# Nanobody recognition of a chorismate mutase

The target was chorismate mutase from a candidate division KSB1 bacterium.

Target sequence: MNLSEYRQKIDAIDDQLLELLNKRAMIALKIAREKFDNRIRVLASTREQEIFNRLNKINRGPLREQHIHEIYSAIISASKNLQHLYQSFEDV

Starting nanobody, numbered sequentially along the chain: QVQLVESGGGLVQAGDSLRVSCAGSGFDFSISILGWFRQAPGKEREFVASIIGDDVAKYADSVRGRFTISRDNAESMMYLQMNSLKPEDTAVYYCAALVQDRSSSSGNDYIVYWGQGTQVTVSS

Co-folded model of the target and the binder:
């Protein structure tokens, strides 16, 4: 397999990753909106730790625990940023 | 380039129903947050409803239970079904979209675009 073929494989994986990330972000938006409507707050740090613990248990590599933490910290941060963006639109 | 065009406003009696529509073009409709705002004479524009995805909606308290927002991404249309209309619902209704500013180098810049508005008048 040459470099071009490897790059095509990565592109196909990235297409799938992006689709899954957008689905995840949409579910996170729905959860955030339901918390407001039900006036229930759940400790965010507890849920985040549950995510990391679960992923570490099922991980088969080559990503290591530190890489998973780095990636999912970024995913969670981006999702929170998106929630704030949508809230600011509704307040215009 | 970005356009939002409302339609369906009119004069109705208290207790009637009316549906207003918004056609969007020139942006990625399916991934944009969409909403309805209204402005009555002599008042500030106020939030009416917004929708995330196909089915997660938020409503102002004054319209909850009477108004329903929906969207049809295939047709690039957003709707506001207004039931049990009251004279205090009289306003110009604006559709709005939060659209990513593609000229921004950061990718974090968004612009709110507005339609021209459609007049809804509810007589007692």
């Amino acid at each position: 397999m040459n470099l071009s073929e490897y790059r095509q494989k990565i592109d196909a994986i990235d297409d799938q990753l992006l689709e899954l990330l957008n689905k995840r972000a949409m579910i996170a938006l729905k959860i955030a909106r339901e918390k407001f409507d039900n006036r229930i707050r759940v400790l965010a740090s507890t849920r985040e730790q549950e995510i990391f613990n679960r992923l570490n248990k099922i991980n088969r590599g080559p990503l290591r625990e530190q890489h998973i933490h780095e990636i999912y910290s970024a995913i969670i941060s981006a999702s929170k940023n998106l929630q704030h963006l949508y809230q600011s639109f509704e307040d215009v | 380039q970005v356009q939002l065009v409302e339609s369906g406003g009119g004069l109705v009696q208290a207790g009637d129903s009316l549906r207003v529509s918004c056609a969007g073009s020139g942006f990625d409709f399916s991934i944009s947050i969409l909403g309805w705002f209204r402005q009555a004479p002599g008042k500030e524009r106020e939030f009416v409803a917004s929708i995330i995805g196909d089915d997660v909606a938020k409503y102002a308290d004054s319209v909850r239970g009477r108004f329903t927002i929906s969207r049809d991404n295939a047709e690039s249309m957003m709707y506001l079904q207004m039931n049990s209309l009251k004279p205090e619902d009289t306003a110009v209704y604006y559709c709005a979209a939060l659209v990513q500013d593609r000229s921004s180098s950061s990718g974090n810049d968004y612009i709110v675009y507005w339609g021209q508005g459609t007049q809804v008048t509810v007589s007692s």

All structures and binding outcomes described here were computed rather than measured.

## 1. Ile52Val and Val56Lys

Both substitutions fell in the nanobody's CDR2. Ile52 had rested against target Met26, Arg33 and Tyr86, while Val56 lay against target Lys30 and Arg33, making a backbone hydrogen bond to the latter.

The pair was predicted to be neutral, and the starting nanobody remained the reference. Val52 exchanged target Arg33 for Leu29, and binder Ile33 reached target Leu85. Lys56 lost the backbone bond but formed a salt bridge with target Glu34, so gains and losses may have cancelled.

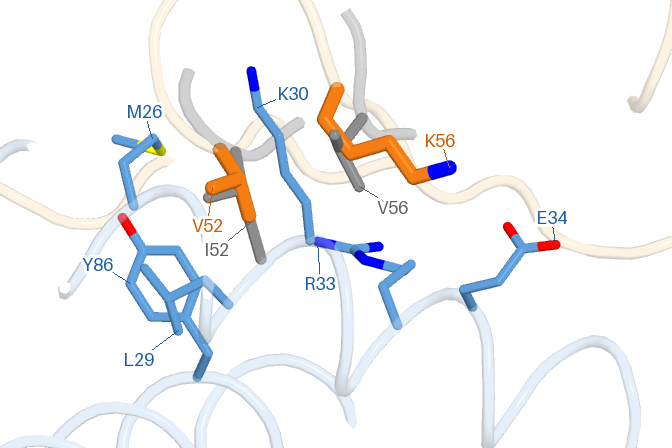
Ile52Val and Val56Lys near target Met26, Leu29, Lys30, Arg33, Glu34 and Tyr86, with old side chains gray, new ones orange and target residues blue. In every panel, a dashed line is a polar contact in that particular model; the text goes by what most predictions agree on, which may be fewer bonds.

## 2. Gly35Trp and Val112Phe

Aromatic residues replaced Gly35 in CDR1, which had grazed target Phe89, and Val112 in CDR3, which had packed against it.

Computed binding went down, and the reference stood. The complex could not be modelled with confidence, leaving the new contacts unknown. Two large rings may have crowded the space that target Phe89 occupied.

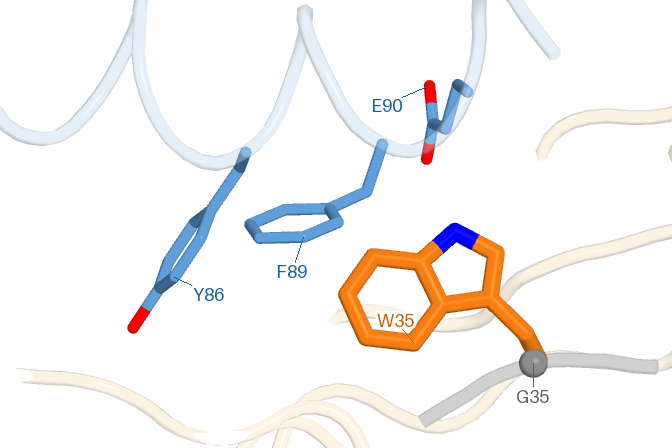
Gly35Trp with target Tyr86, Phe89 and Glu90.

## 3. Ser50Glu and Lys58Tyr

This design changed two CDR2 partners of target Glu90. Ser50 had hydrogen-bonded to it, and Lys58 had formed a salt bridge with it while leaning on target Arg33.

The substitutions were predicted to destabilize the complex greatly and were dropped. No reliable binding geometry emerged. Placing a carboxylate near target Glu90 while removing a neighboring positive charge plausibly turned attraction into repulsion.

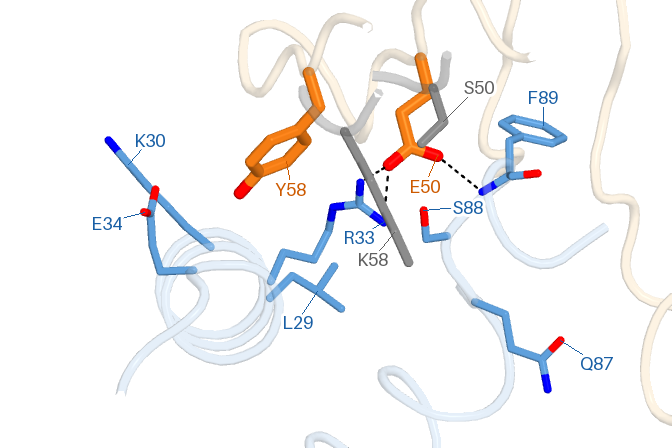
Ser50Glu and Lys58Tyr with target residues including Lys30, Arg33, Gln87 and Phe89.

## 4. Leu34Phe and Ile52Asp

Leu34 in CDR1, in marginal contact with target Phe89, became phenylalanine. Ile52 in CDR2, seated against target Met26, Arg33 and Tyr86, became aspartate.

Computed binding fell sharply, leaving the reference unchanged. The nanobody's placement was uncertain. Burying a charge against methionine and tyrosine would be costly, which makes Asp52 a likely cause, although Phe34 may have contributed.

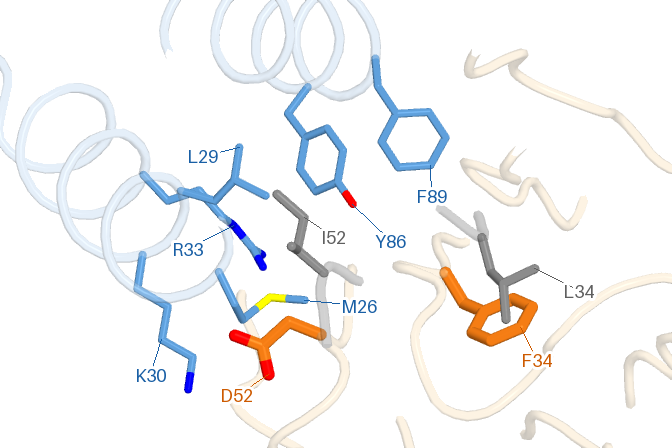
Ile52Asp and Leu34Phe with target Met26, Leu29, Lys30, Arg33, Tyr86 and Phe89.

## 5. Gly35Tyr and Ser50Leu

Tyrosine replaced CDR1 Gly35, at the fringe of target Phe89, and leucine replaced CDR2 Ser50, a hydrogen-bond partner of target Glu90.

This combination was predicted to be strongly deleterious and was not kept. There was no dependable model of its contacts. Leucine cannot supply serine's side-chain hydrogen bond, and both substitutions added bulk where room may have been scarce.

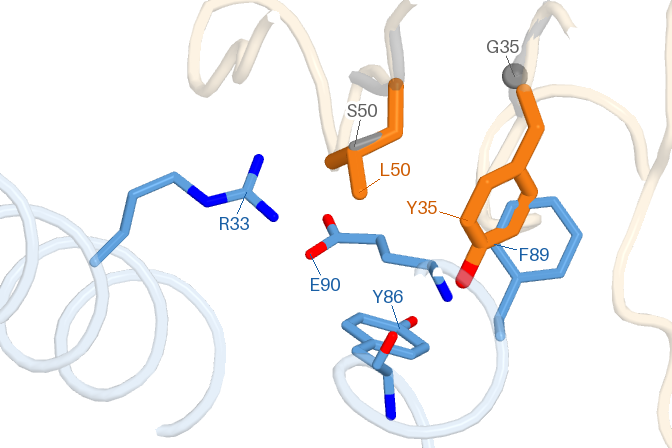
Ser50Leu and Gly35Tyr laid onto the reference pose, with target Arg33, Tyr86, Phe89 and Glu90.

## 6. Leu34Ile and Ile111Thr

Leu34 in CDR1 had only brushed target Phe89, and Ile111 in CDR3 had made no lasting contact with the target. They became isoleucine and threonine, respectively.

The pair was predicted to stabilize the complex, and this design became the reference. Ile34 remained marginal and Thr111 still lacked a steady partner, but binder Ile33 gained contact with target Leu85. An indirect adjustment of the loops is possible; the substituted residues' own contacts did not explain the gain.

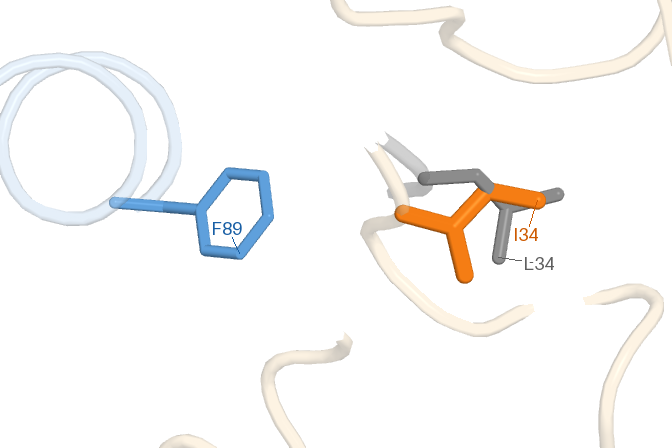
Leu34Ile with target Phe89.

## 7. Ala57Thr and Lys58Thr

Adjacent CDR2 residues became threonines. In the reference, Ala57 lay at the edge of target Arg33, and Lys58 by now only skimmed target Gln87 and Glu90.

Computed binding went up, and both threonines passed into the new reference. Thr57 made a backbone hydrogen bond to target Arg33. Thr58 nestled against target Tyr86, hydrogen-bonding to it through backbone and side chain, and binder Ser50 also packed against that tyrosine. A short hydroxyl-bearing residue probably suited this spot better than a loosely engaged lysine, although the substitutions were not tested separately.

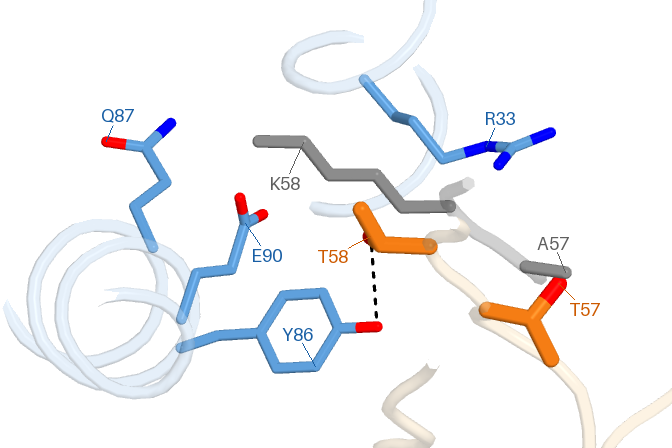
Lys58Thr and Ala57Thr with target Arg33, Tyr86, Gln87 and Glu90.

## 8. Ile33Asp, Asp55Glu and Ala96Thr

Each CDR received a substitution. Ile33 had covered target Leu85, Tyr86 and Phe89, Asp55 had formed a salt bridge with target Lys30, and Ala96 had sat against target Phe89.

Together they were predicted to be severely deleterious, so the reference was retained. No trustworthy pose was obtained. Glu55 preserved the negative charge, so suspicion falls more on the charge of Asp33 and the added bulk of Thr96 beside a nonpolar patch.

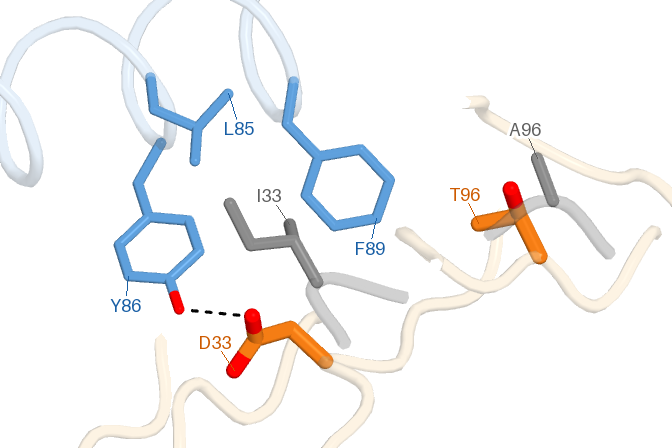
Ile33Asp and Ala96Thr with target Leu85, Tyr86 and Phe89.

## 9. Ile34Leu, Arg102Ser and Tyr110Asp

Ile34 in CDR1, scarcely touching target Phe89, reverted to leucine. In CDR3, serine replaced Arg102, which had no persistent target contact, and aspartate replaced Tyr110, which had rested on target Leu85.

The set was predicted to be beneficial and gave the new reference. Leu34 stayed peripheral, Ser102 found no steady partner, and Asp110 only grazed target Leu85. These contacts did not account for the improvement, though they suggested that neither Ile34 nor the Tyr110 ring was essential to the binder.

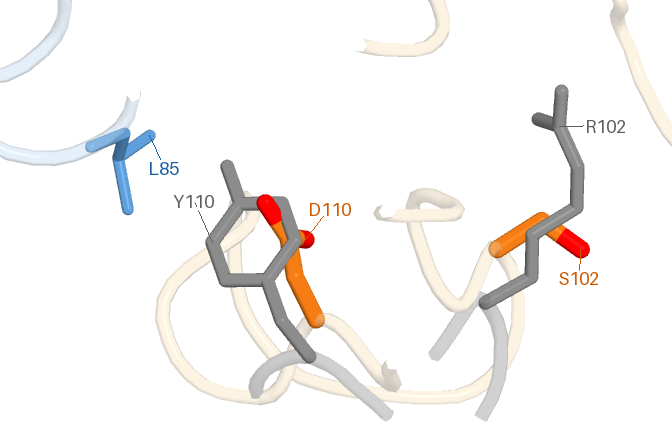
Tyr110Asp and Arg102Ser with target Leu85.

## 10. Ser50Thr and Gly53Lys

Both substitutions lay in CDR2. Ser50 now packed against target Tyr86 and Phe89, with backbone and side-chain hydrogen bonds to the tyrosine, while Gly53 just reached target Met26.

Computed binding went down steeply, and the design was discarded. Thr50 kept only target Phe89, and Lys53 settled against target Met26. Among other shifts, binder Val56 lost its backbone bond to target Tyr86, and binder Ile33 left target Leu85. Either the extra methyl group or the loss of glycine's flexibility could have displaced CDR2.

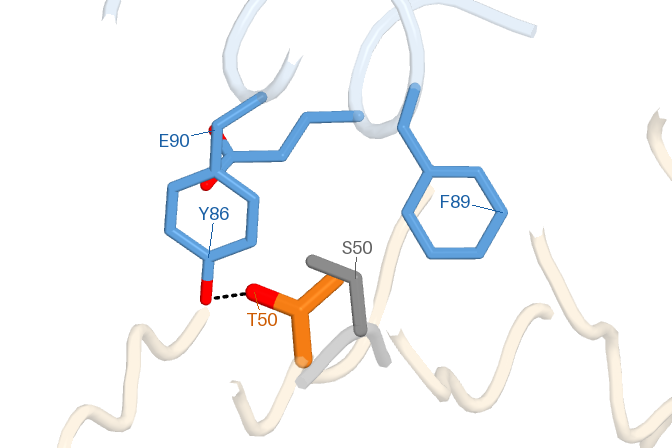
Ser50Thr with target Tyr86, Phe89 and Glu90.

## 11. Asp55Ser and Ala96Phe

Serine replaced CDR2 Asp55, the salt-bridge partner of target Lys30, and phenylalanine replaced CDR3 Ala96, which abutted target Phe89.

A large destabilization of the complex was predicted, and the reference held. The new contacts could not be assigned confidently. Serine could not maintain the ion pair, and the added ring may have collided with target Phe89.

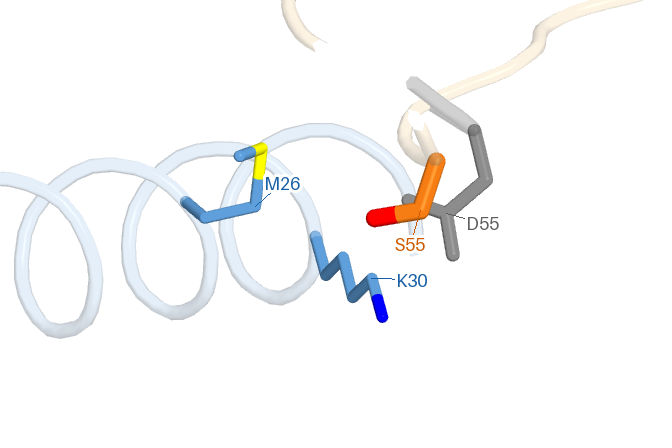
Asp55Ser with target Met26 and Lys30.

## 12. Thr57Ala and Thr58Lys

This design restored two original CDR2 residues. In the reference, Thr57 only brushed target Arg33 and Tyr86, whereas Thr58 packed against that tyrosine and hydrogen-bonded to it.

The reversal was predicted to be deleterious, so the threonines stayed. Ala57 made a backbone hydrogen bond to target Arg33, showing that this bond did not require threonine. Lys58 retained the packing and backbone bond with target Tyr86 but lacked the side-chain bond, a plausible source of the decline.

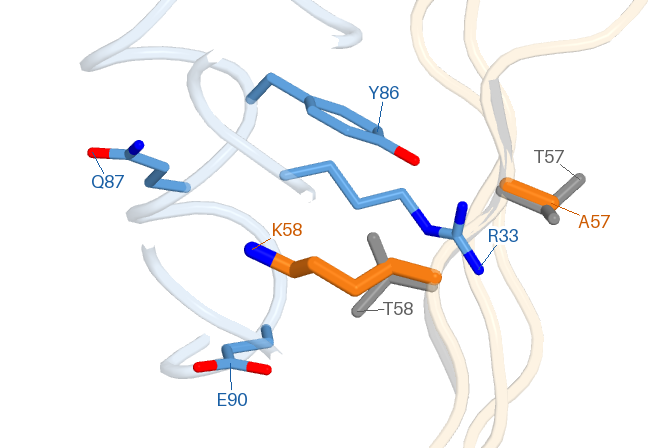
Thr58Lys and Thr57Ala with target Arg33, Tyr86, Gln87 and Glu90.

## 13. Ile33Pro, Val56Thr and Leu98Tyr

These substitutions spanned the CDRs. Ile33 had contacted target Leu85, Tyr86 and Phe89, and Leu98 had shared Leu85 and Phe89. Val56 had fitted among target Met26, Leu29, Lys30 and Tyr86.

Computed binding dropped far below that of the reference, and none was kept. Tyr98 preserved its partners, but Pro33 lost target Leu85 and Thr56 held only target Lys30. Binder Ser50 abandoned target Tyr86 for Glu90. Proline's constrained backbone, threonine's polarity or tyrosine's size may have loosened the fit around target Tyr86.

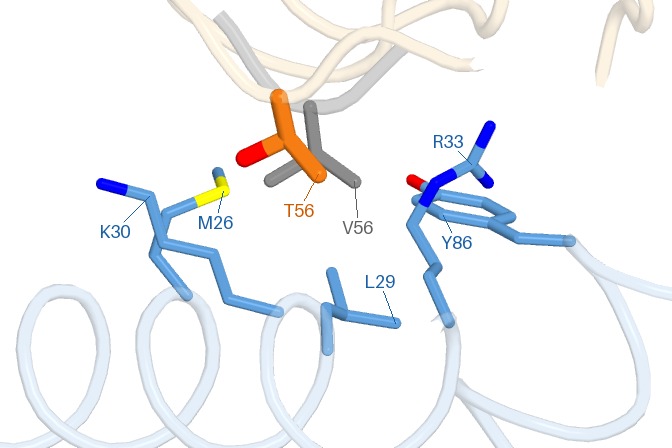
Val56Thr with target Met26, Leu29, Lys30, Arg33 and Tyr86.

## 14. Asp28Ile and Thr58Lys

Isoleucine replaced CDR1 Asp28, which had no stable target contact, and lysine replaced CDR2 Thr58, a hydrogen-bond partner of target Tyr86.

The substitutions were predicted to destabilize the complex and were set aside. Ile28 remained unengaged. Lys58 kept the backbone bond, lay against target Arg33 and formed a salt bridge with target Glu90. That ion pair apparently did not repay the lost packing and side-chain bond with target Tyr86, although an indirect effect of Ile28 could not be excluded.

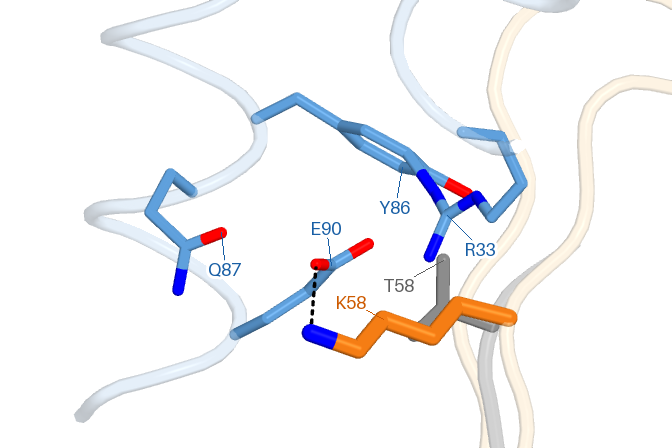
Thr58Lys with target Arg33, Tyr86, Gln87 and Glu90.

## 15. Ile33Trp and Ile52Tyr

Two isoleucines became aromatic. Ile33 in CDR1 had lain across target Leu85, Tyr86 and Phe89, and Ile52 in CDR2 against target Leu29, Leu82 and Tyr86.

The pair was predicted to be highly deleterious, and the reference was unchanged. Trp33 traded target Leu85 for Leu29, while Tyr52 touched only target Met26. Binder Phe37 and Ser50 lost target Phe89, and Ser50 also lost its backbone bond to target Tyr86. The larger rings probably shifted the surfaces out of register.

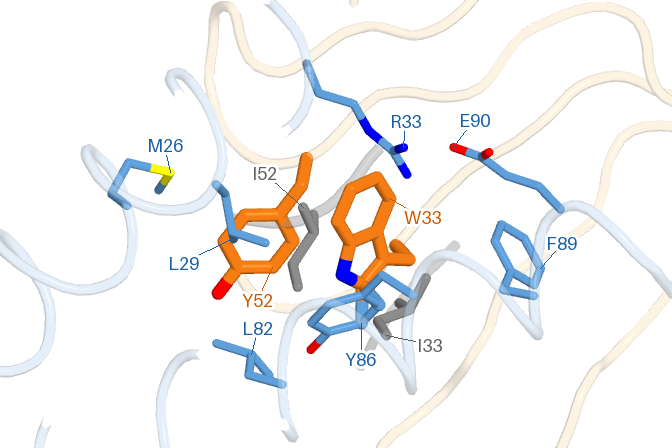
Ile33Trp and Ile52Tyr with target residues including Met26, Leu29, Leu82, Tyr86 and Phe89.

## 16. Thr57Tyr and Thr58Val

In CDR2, tyrosine replaced Thr57, on the margin of target Arg33 and Tyr86. Valine replaced Thr58, exchanging the hydroxyl that bonded to target Tyr86 for a methyl group.

Computed binding went down by a wide margin, and neither substitution survived. Tyr57 had no steady partner, Val58 touched only target Arg33, and binder Ser50 lost its hold on target Tyr86. Since valine nearly matches threonine in shape, the missing hydroxyl was a likely factor, perhaps compounded by the bulk of Tyr57.

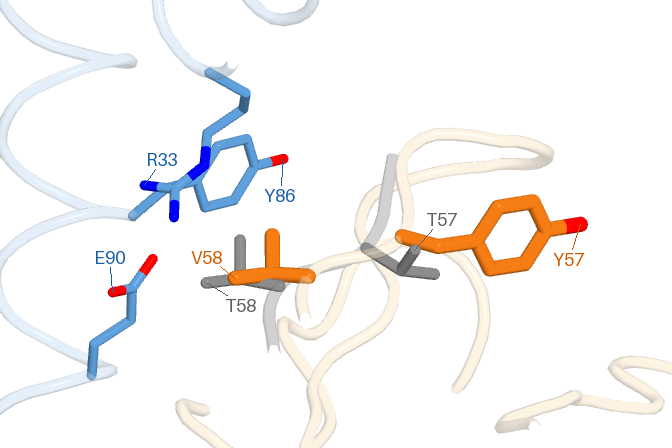
Thr58Val and Thr57Tyr with target Arg33, Tyr86 and Glu90.

## 17. Val56Thr and Val112Phe

Val56 in CDR2, surrounded by target Met26, Leu29, Lys30 and Tyr86, became threonine. Val112 in CDR3, now resting on target Val92, became phenylalanine.

The design was predicted to destabilize the complex and did not replace the reference. Thr56 kept the backbone bond to target Tyr86 but packed only against target Leu29. Phe112 added target Phe89, while framework Phe37 of the binder lost target Val92. A hydroxyl in nonpolar surroundings, crowding by the new ring, or both may have been responsible.

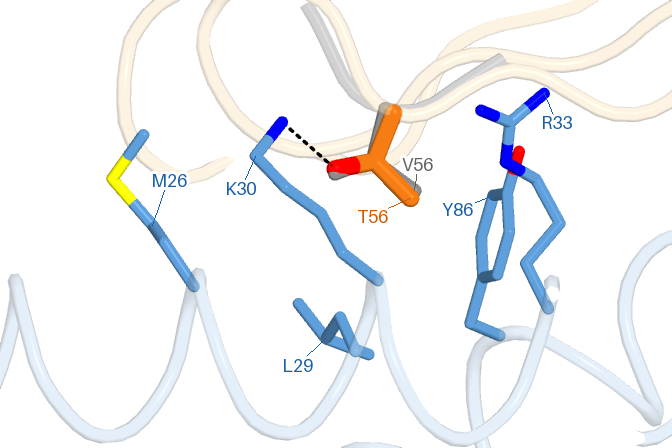
Val56Thr with target Met26, Leu29, Lys30, Arg33 and Tyr86.

## 18. Ile51Trp and Thr58Arg

Both substitutions involved CDR2 residues near target Tyr86. Ile51 had touched it only lightly, whereas Thr58 had engaged it through packing and hydrogen bonds.

Computed binding went down, and the reference was kept. Trp51 remained marginal, and binder Thr57 gained a backbone bond to target Arg33. Arg58 contacted target Phe36 and Tyr86 and formed a salt bridge with target Glu90, but hydrogen-bonded to the tyrosine only through the backbone. As with lysine, reach and charge seemed a poor exchange for threonine's hydroxyl, though Trp51 may also have carried a cost.

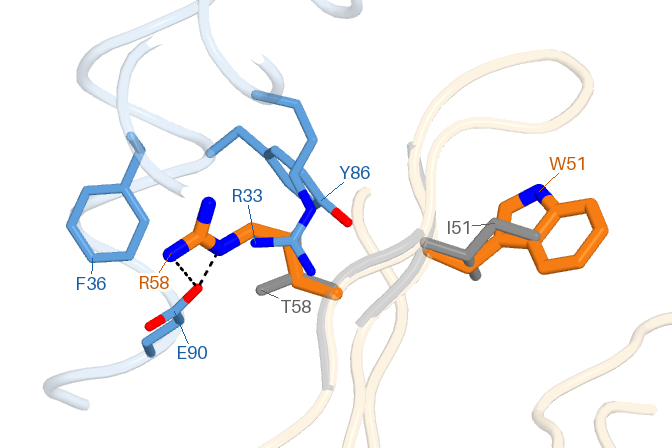
Thr58Arg and Ile51Trp with target Arg33, Phe36, Tyr86 and Glu90.

## The resulting nanobody

Design 9 was the best overall, carrying Ala57Thr, Lys58Thr, Arg102Ser, Tyr110Asp and Ile111Thr. Its predicted binding was far better than that of the starting nanobody, and its interface was modelled with moderate confidence.

Final sequence: QVQLVESGGGLVQAGDSLRVSCAGSGFDFSISILGWFRQAPGKEREFVASIIGDDVTTYADSVRGRFTISRDNAESMMYLQMNSLKPEDTAVYYCAALVQDSSSSSGNDDTVYWGQGTQVTVSS

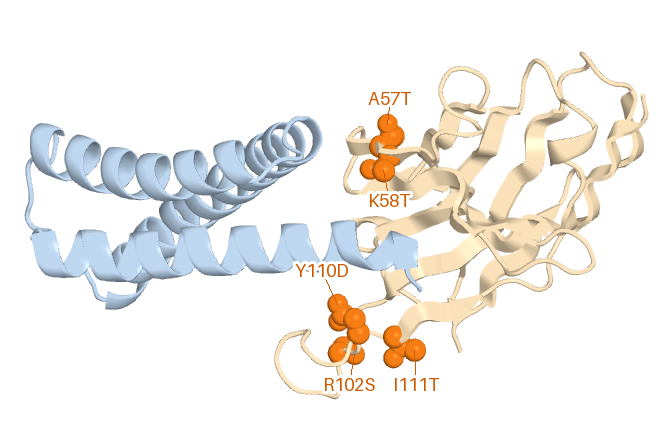
The final complex, with the target pale blue, the binder pale orange and side chains that differ from the start as orange spheres.

## What the predictions favored

The predictions favored a close fit around target Tyr86 and Phe89. Small hydroxyl-bearing residues, binder Ser50 and Thr58, hydrogen-bonded to the tyrosine, and every design that replaced either fared worse, even when it gained a salt bridge to target Glu90.

Medium-sized aliphatic residues suited the surrounding surface. Binder Ile33 and Leu98 covered target Leu85 and Phe89, while binder Ile52 and Val56 spanned target Leu29 and Tyr86. Small residues at binder positions 35 and 96 appeared to leave room for target Phe89. Binder Asp55 paired with target Lys30, binder Phe47 lay against target Glu90, and binder Phe37, Arg45, Val112 and Trp114 gathered around target Val92.

Because substitutions always came in groups, individual preferences remain inferences. On that basis, the predictions argued against acidic or large aromatic residues at binder positions 33 and 52, added bulk at 35, 50, 96 and 112, threonine at 56, and loss of the hydroxyl at 58.